User: My target is an L,D-transpeptidase family protein from Enterobacteriaceae: MSRLIYNGLTHRLSLLDGDYNVIGIWEAYNNVDSTATMRHVNNGTYSIQDTRTPHLHPGDNADGPYGAYGIIRFNYPGHRGVGVHSGQAHNPRVPGPQHWTMGCIRTTDEAMQKIKDYMSNSPLSTIEVVNSSGPSKMKPNLNKENIDVPAGMYWI
My starting design is a 93-residue minibinder: MKELVEILLEMVEENIKRYKKAYENGEDVESPGLEIKIGEDGVEFEILEPKKKDLSEESIEFLSFIYNHKKKNYKKASEEDLKDLVYPLQNML

Predicted complex (target, then binder):
């Protein structure tokens, strides 16, 4: 079983297998657009809908808002269809995952590809959201040696 | 579900036009929220209190980008995928 952790303070999306085995760490944001009725995802642990592969909708592609790898949908109360995806901005000059969404967590194409490949053999069970906050331009430190395993540990 | 999605797409398009005009004129705009519940017996609607929209050129362009993507692709969607469109479209109102 694998799991995701999104840290809204550090802007890291981490894939773990078990409690301590960090498979990968990628840049991610929950930069929700100001016109959306939804705000950023609240702190909590949410079950994954499609545990073995991200869900593709018709028309999803590398140049679209959701990318070519689909959406890792999770059960978020009151807002169906919230998930993790990559994709392009409306303005191709805006940096990738920092570009805002209407509620979803946006990460890189590399992250989605590697998570998709991994979860096919180690089903993705949950996403834990910690330190959730509003829009940010902060660049993460992606050095694996500095990644804290947030099994309920907020400060790291 | 296709009919509901088409109604929501029309509402989003109308709002984008209103938002663009208001932004160009330096005017405030409000939009009523819509809460949609899909059950076995059909669809229920609740119109929520209007909220002021914090507009920017970038936000209006983003709404247009998302709208155009969904408008282009919804006719290819399965019934389940159409249900996935309701909440994002509602969220864009």
């Amino acid at each position: 079983m694998s799991r995701l952790i999104y840290n809204g303070l550090t802007h890291r999306l981490s894939l773990l297998d078990g409690d301590y085995n960090v498979i990968g760490i990628w840049e991610a944001y929950n930069n929700v657009d100001s016109t959306a009725t939804m705000r950023h995802v609240n702190n909590g642990t949410y079950s994954i809908q499609d545990t073995r592969t991200p869900h593709l909708h018709p028309g999803d592609n590398a140049d679209g808002p959701y990318g070519a790898y689909g959406i890792i949908r999770f059960n978020y109360p009151g807002h169906r269809g919230v998930g993790v995806h990559s994709g392009q901005a409306h303005n191709p000059r805006v940096p990738g995952p920092q570009h805002w969404t209407m509620g979803c967590i946006r990460t890189t194409d590399e992250a989605m590809q590697k998570i998709k490949d991994y979860m096919s053999n180690s089903p993705l069970s949950t996403i834990e959201v910690v330190n959730s906050s509003g829009p940010s331009k902060m660049k993460p430190n992606l050095n694996k040696e500095n990644i804290d395993v947030p099994a309920g540990m907020y400060w790291i | 579900m296709k009919e509901l999605v088409e109604i929501l797409l029309e509402m989003v398009e109308e709002n984008i036009k209103r938002y663009k005009k208001a932004y160009e004129n330096g005017e405030d705009v409000e939009s009523p929220g819509l809460e949609i519940k899909i059950g076995e017996d059909g669809v229920e609607f609740e119109i929520l209190e209007p909220k002021k929209k914090d507009l920017s050129e970038e936000s209006i362009e983003f709404l247009s980008f998302i709208y155009n993507h969904k408008k282009k692709n919804y006719k290819k969607a399965s019934e389940e995928d159409l249900k996935d469109l309701v909440y994002p479209l509602q969220n864009m109102l």
How does it sit?

Model: Binder helices 2 and 3, plus the loop before helix 2, lie across target loops. All structures here are predicted, and every outcome is computed from them rather than measured. Changes always name binder residues; the partners they touch are the target's. The starting design is our first reference.

User: K53 and L63 touch target T35, L63 also M102, and D81 meets H55 and H57. How would K53R/L63R/D81E change engagement?

Model: It weakens predicted engagement. Both arginines hydrogen-bond to T35, but E81 trades the histidines for P58, perhaps because it is too long.

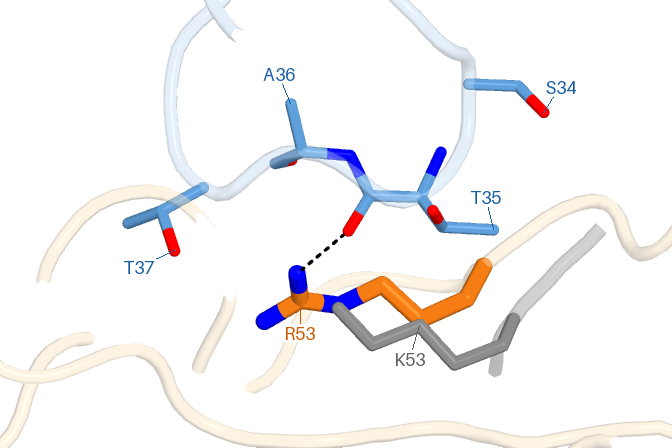
K53R near target T35, with the old side chain gray, the new orange and target residues blue. Only one of the repeated predictions is pictured each time, with dashes for its possible hydrogen bonds; the description keeps to bonds found in a majority of the models.

User: F62 packs against target D33 and H99 through M102, and H69 against G59, P65 and Y66. What is the expected effect of F62L/H69F?

Model: Binding is expected to diminish greatly. The pose shifts, and although F69 keeps its partners, L62 loses H99 and M102. Leucine may cover this patch less well than a flat ring.

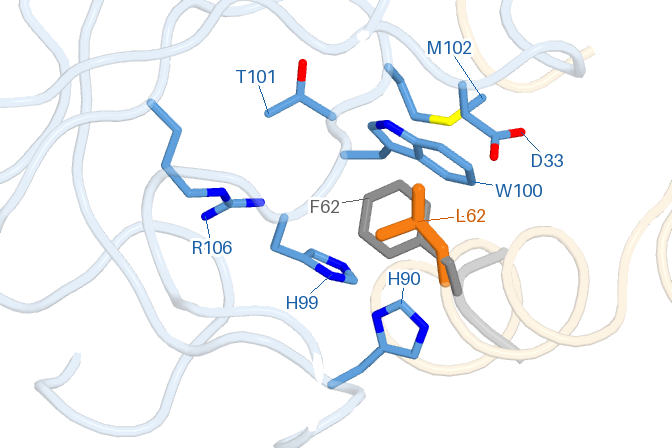
F62L among target D33, W100 and T101.

User: E58 rests on target W100, H69 on P65 and its neighbours, and E80 has no steady partner. Is E58S/H69Y/E80D better, worse or the same?

Model: Much worse, as modelled. S58 only grazes the target. Y69 hydrogen-bonds to G59 and D60, but binder N73 loses P58 and G59, possibly displaced by the larger ring.

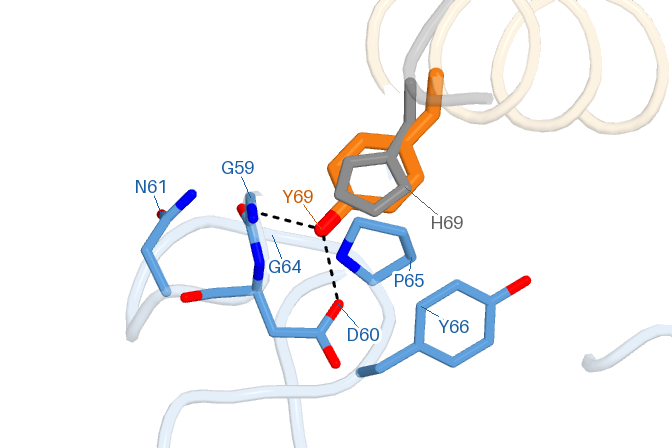
H69Y beside target G59, D60 and Y66.

User: F45 makes no lasting contact, and A77 brushes target P58. What's the outcome of F45I/A77S?

Model: A predicted improvement, making this the reference. I45 stays off the target and S77 still only brushes P58, so these contacts don't explain the gain.

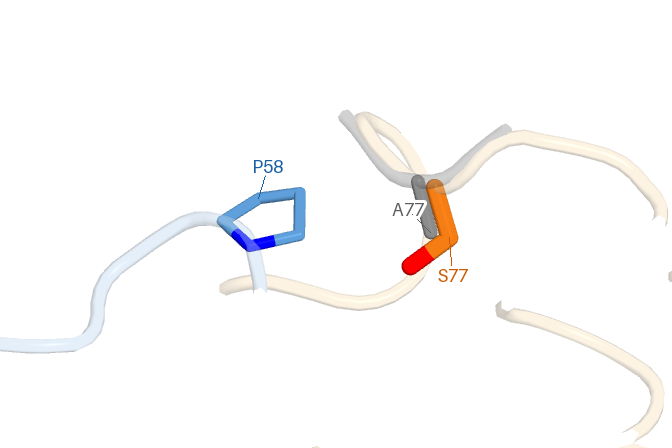
A77S near target P58.

User: F62 covers the target's W100 patch, and D81 hydrogen-bonds to H55. Would ordering F62M/D81E give me a better binder?

Model: No, a far worse one is predicted. M62 loses A89 and H99, and E81 again leaves the histidines for P58. Both flexible replacements probably fit less closely.

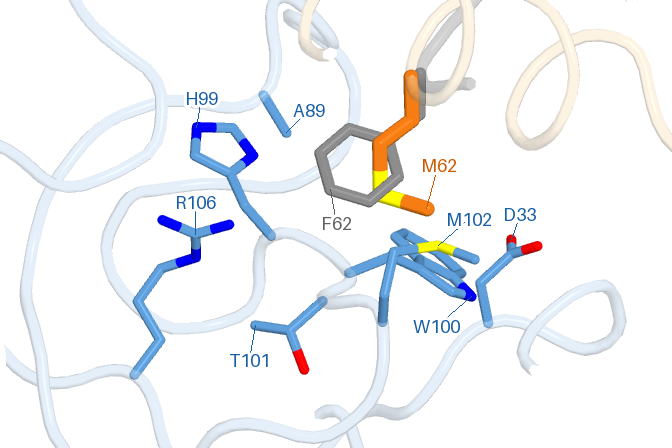
F62M among target W100, T101 and M102.

User: I66 touches target P65, E80 now pairs with target R80, and N91 hydrogen-bonds to the T37, M38 and M102 backbones. Which way does I66S/E80S/N91Y move binding?

Model: Steeply downward in the prediction, with no reliable pose. Shrinking a hydrophobic side chain, removing a charge and replacing a compact amide could each contribute.

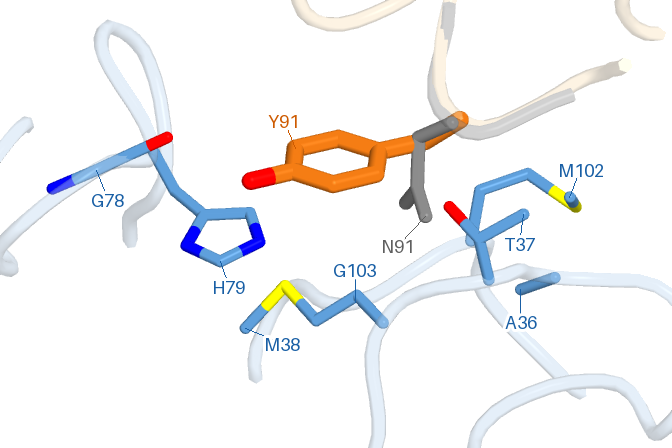
N91Y laid onto the earlier pose, near target T37, M38 and M102.

User: E58 now forms a salt bridge with target R93, and F62 lies against W100. How would E58S/F62A affect engagement?

Model: Modelled engagement weakens. S58 touches W100 instead of R93, and A62 has no steady partner. Binder I66 moves from P65 to M102, perhaps partly compensating for the missing ring.

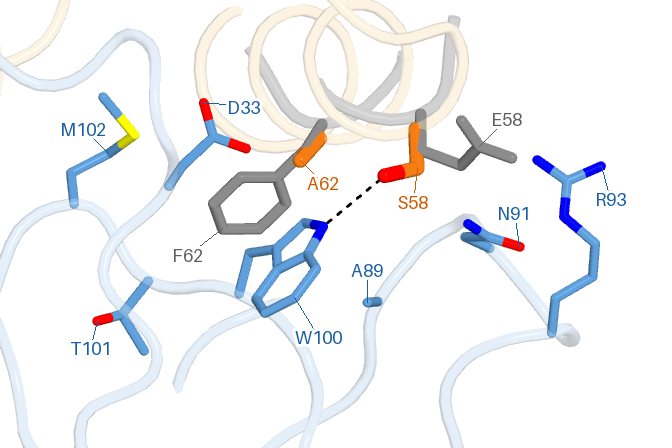
F62A and E58S near target R93, W100 and M102.

User: With F62 on the target's W100 patch and E80 paired with target R80, what should I expect from F62Y/E80K?

Model: Greatly diminished predicted binding, without a dependable pose. Lysine may repel target R80, and tyrosine's hydroxyl needs extra room, but their effects can't be separated.

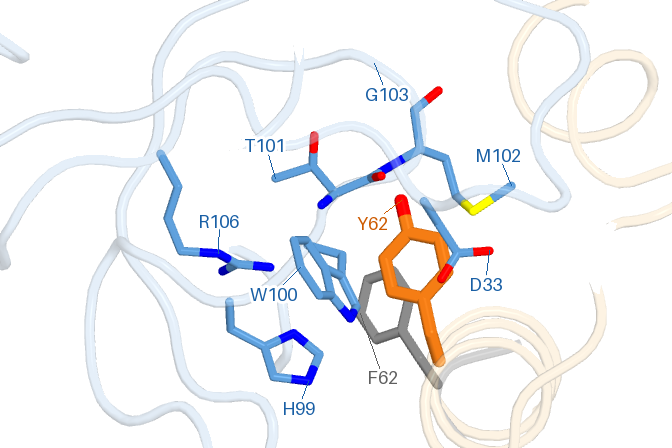
F62Y laid onto the earlier pose, near target D33, W100 and R106.

User: P32 and E79 lack steady contacts, and P88 skims target R80. How does P32K/E79D/P88D compare with the reference?

Model: Better, by prediction, so it becomes the reference. None of the new residues contacts the target steadily, and binder L63 loses T35. Removing a proline may suit helix 3, but the contacts offer no explanation.

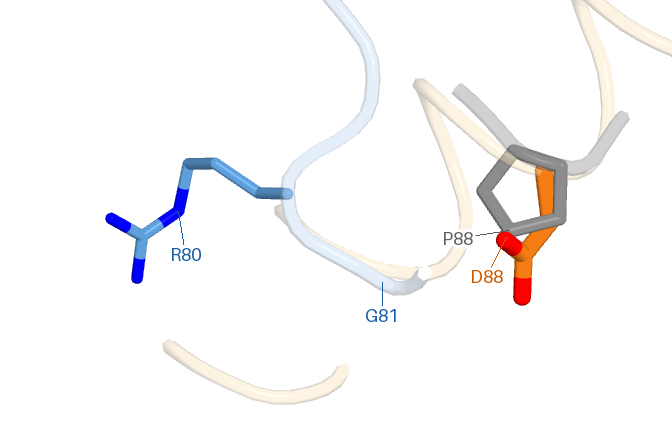
P88D near target R80 and G81.

User: D54's backbone bonds to target S34, S77 grazes P58, and D81 holds H55 and H57. What comes of D54Q/S77Y/D81R?

Model: A large predicted reduction, and no trustworthy placement. Tyrosine and arginine may crowd the target's H55 to P58 loop, though D54Q could also matter.

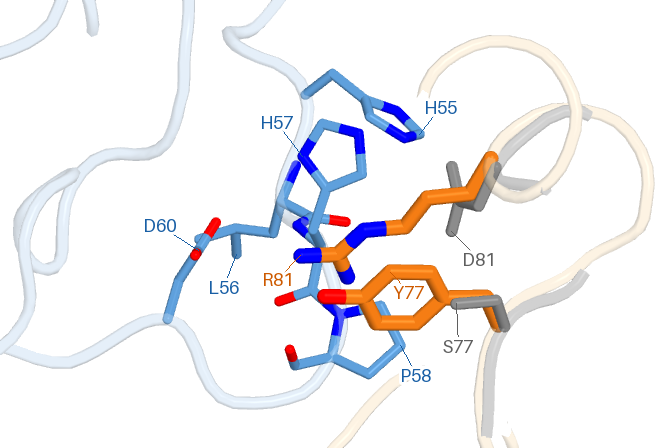
D81R and S77Y laid onto the earlier pose, near target H55, H57 and P58.

User: E58 now has a backbone hydrogen bond to target H90, F62 packs on W100, and N91 bonds to three backbone positions. Is E58D/F62Y/N91D worth ordering?

Model: No, it is predicted to bind worse. D58 pairs with R93 and Y62 hydrogen-bonds to R106, so tyrosine can fit. However, D91 loses M38 and M102 while gaining H79, and both salt bridges to target R80 disappear. Aspartate lacks asparagine's side-chain hydrogen-bond donor, which may explain the lost backbone bonds.

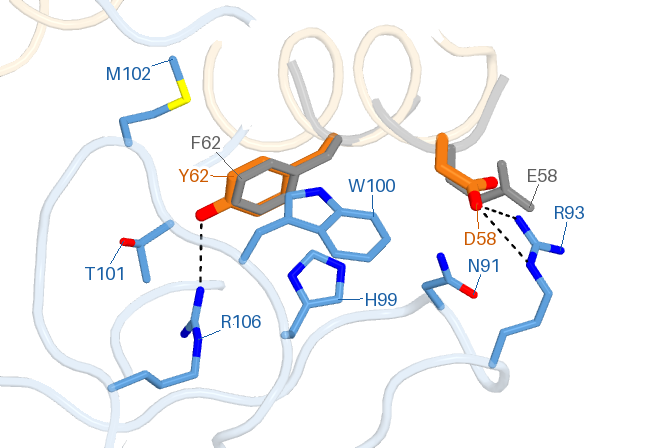
F62Y and E58D near target R93, W100 and R106.

User: E58 meets target H90, N73 rests on P58 and G59, and E80 pairs with target R80. In which direction does E58M/N73A/E80R take binding?

Model: Sharply downward, as computed, with the pose left uncertain. Facing arginine with arginine is a plausible cause, as is the packing that alanine gives up.

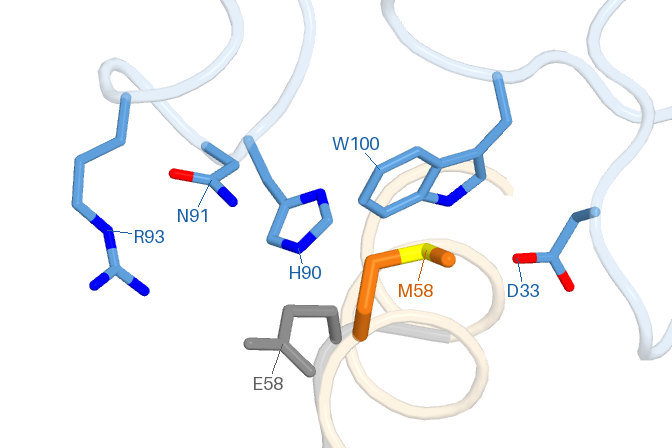
E58M laid onto the earlier pose, near target H90, R93 and W100.

User: V29 has no steady partner, F62 covers the target's W100 patch, and N91 bonds to T37, M38 and M102. What does V29A/F62E/N91H do to engagement?

Model: Predicted engagement weakens greatly. E62 hydrogen-bonds to H90 but abandons W100 through M102, while H91 keeps T37 and exchanges M38 and M102 for H79. The new polar contacts apparently can't replace the old ones.

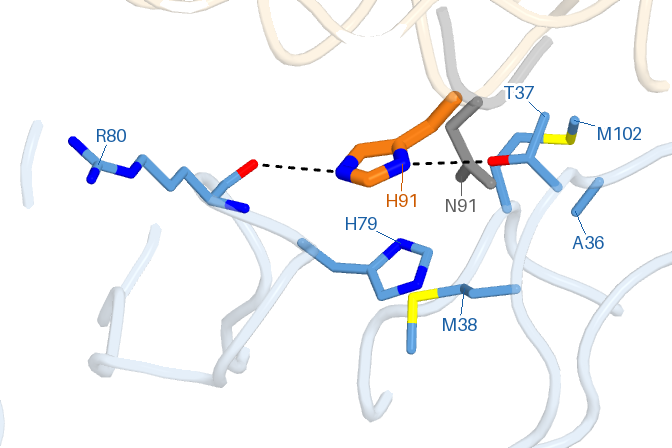
N91H near target T37, M38 and H79.

User: F62 touches target D33 and W100, Y87 lies on R80, and N91 engages M38 and M102. What effect is expected from F62D/Y87D/N91H?

Model: Binding is expected to fall steeply. D62 bonds to H90 but approaches the like-charged D33, probably at a cost. D87 bonds to the R80 backbone, and H91 again turns to H79.

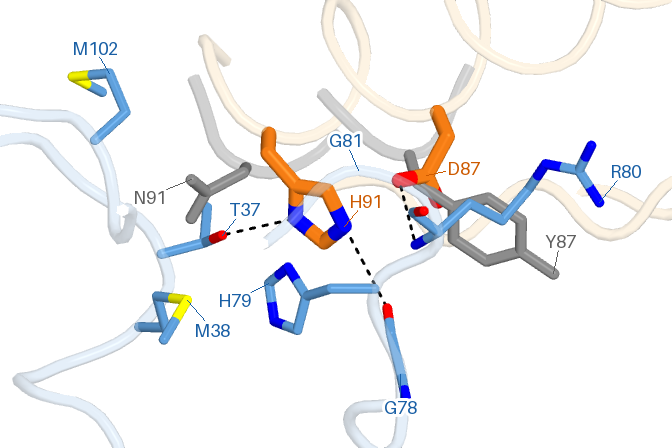
N91H and Y87D near target T37, H79 and R80.

User: I7 and E10, in helix 1, have no steady target contacts. Is I7K/E10K better, worse or the same?

Model: About the same in the prediction, so the reference stays. Neither lysine engages the target, which probably explains the tolerance.

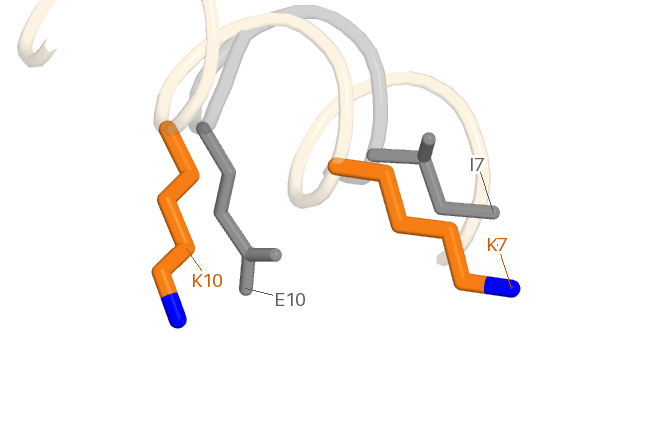
I7K and E10K, with no target residue close enough to draw.

User: D81 holds target H55 and H57, and N91 holds T37, M38 and M102. What's the outcome of D81E/N91H?

Model: A large computed reduction. E81 moves to P58, H91 loses M38 and M102, and both salt bridges to target R80 go. Larger side chains likely unsettle helix 3.

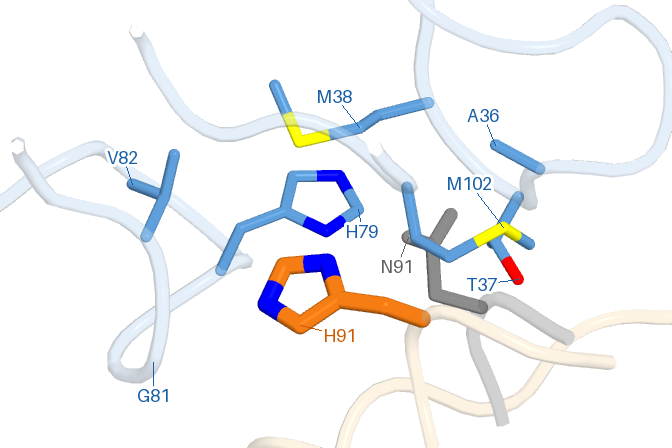
N91H beside target T37, H79 and M102.

User: Neither E49 nor S64 touches the target steadily. Would E49D/S64T give me a better binder?

Model: No, a roughly equivalent one is predicted, and the reference stands. Both changes are conservative and add no contact.

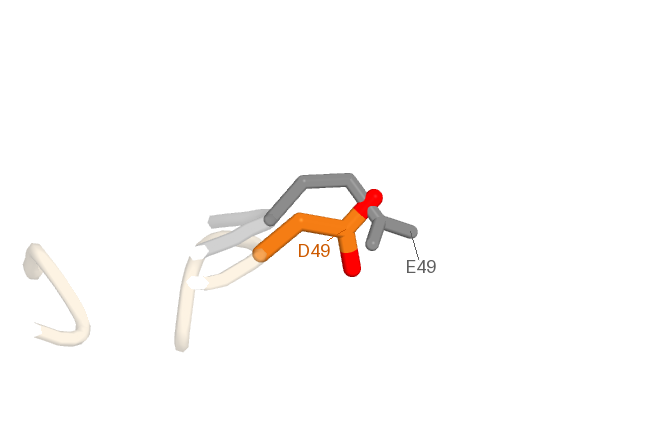
E49D, with no target residue within drawing range.

User: Which design is best overall, and what does this target want?

Model: The best carries P32K/F45I/A77S/E79D/P88D, with a confidently modelled interface and better predicted binding than the start: MKELVEILLEMVEENIKRYKKAYENGEDVESKGLEIKIGEDGVEIEILEPKKKDLSEESIEFLSFIYNHKKKNYKKSSDEDLKDLVYDLQNML

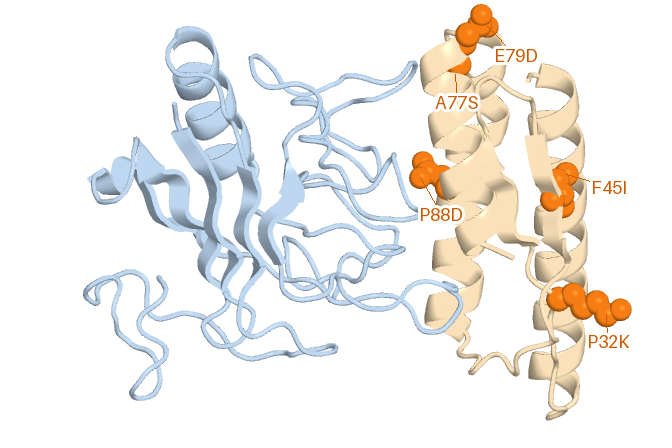
The final complex, target pale blue and binder pale orange, with changed side chains as orange spheres.

Changes always came in groups, so individual roles are inferences. In helix 2, the predictions favor phenylalanine at 62 against target H99 through M102, hydrophobic F65 and I66 against P65, and H69 and N73 along the G59 loop. Ahead of that helix, binder K53 and D54 hold target T35 and S34.

In helix 3, they favor a short aspartate at 81 for target H55 and H57, acidic E80 and D84 facing the target's arginines, and asparagine at 91 for the T37, M38 and M102 backbones.

They argue against replacing F62, placing positive charge at binder position 80 or 81, lengthening D81, or swapping N91 for a ring or an acid. The predicted gains come from positions with little or no target contact, leaving these anchors in place.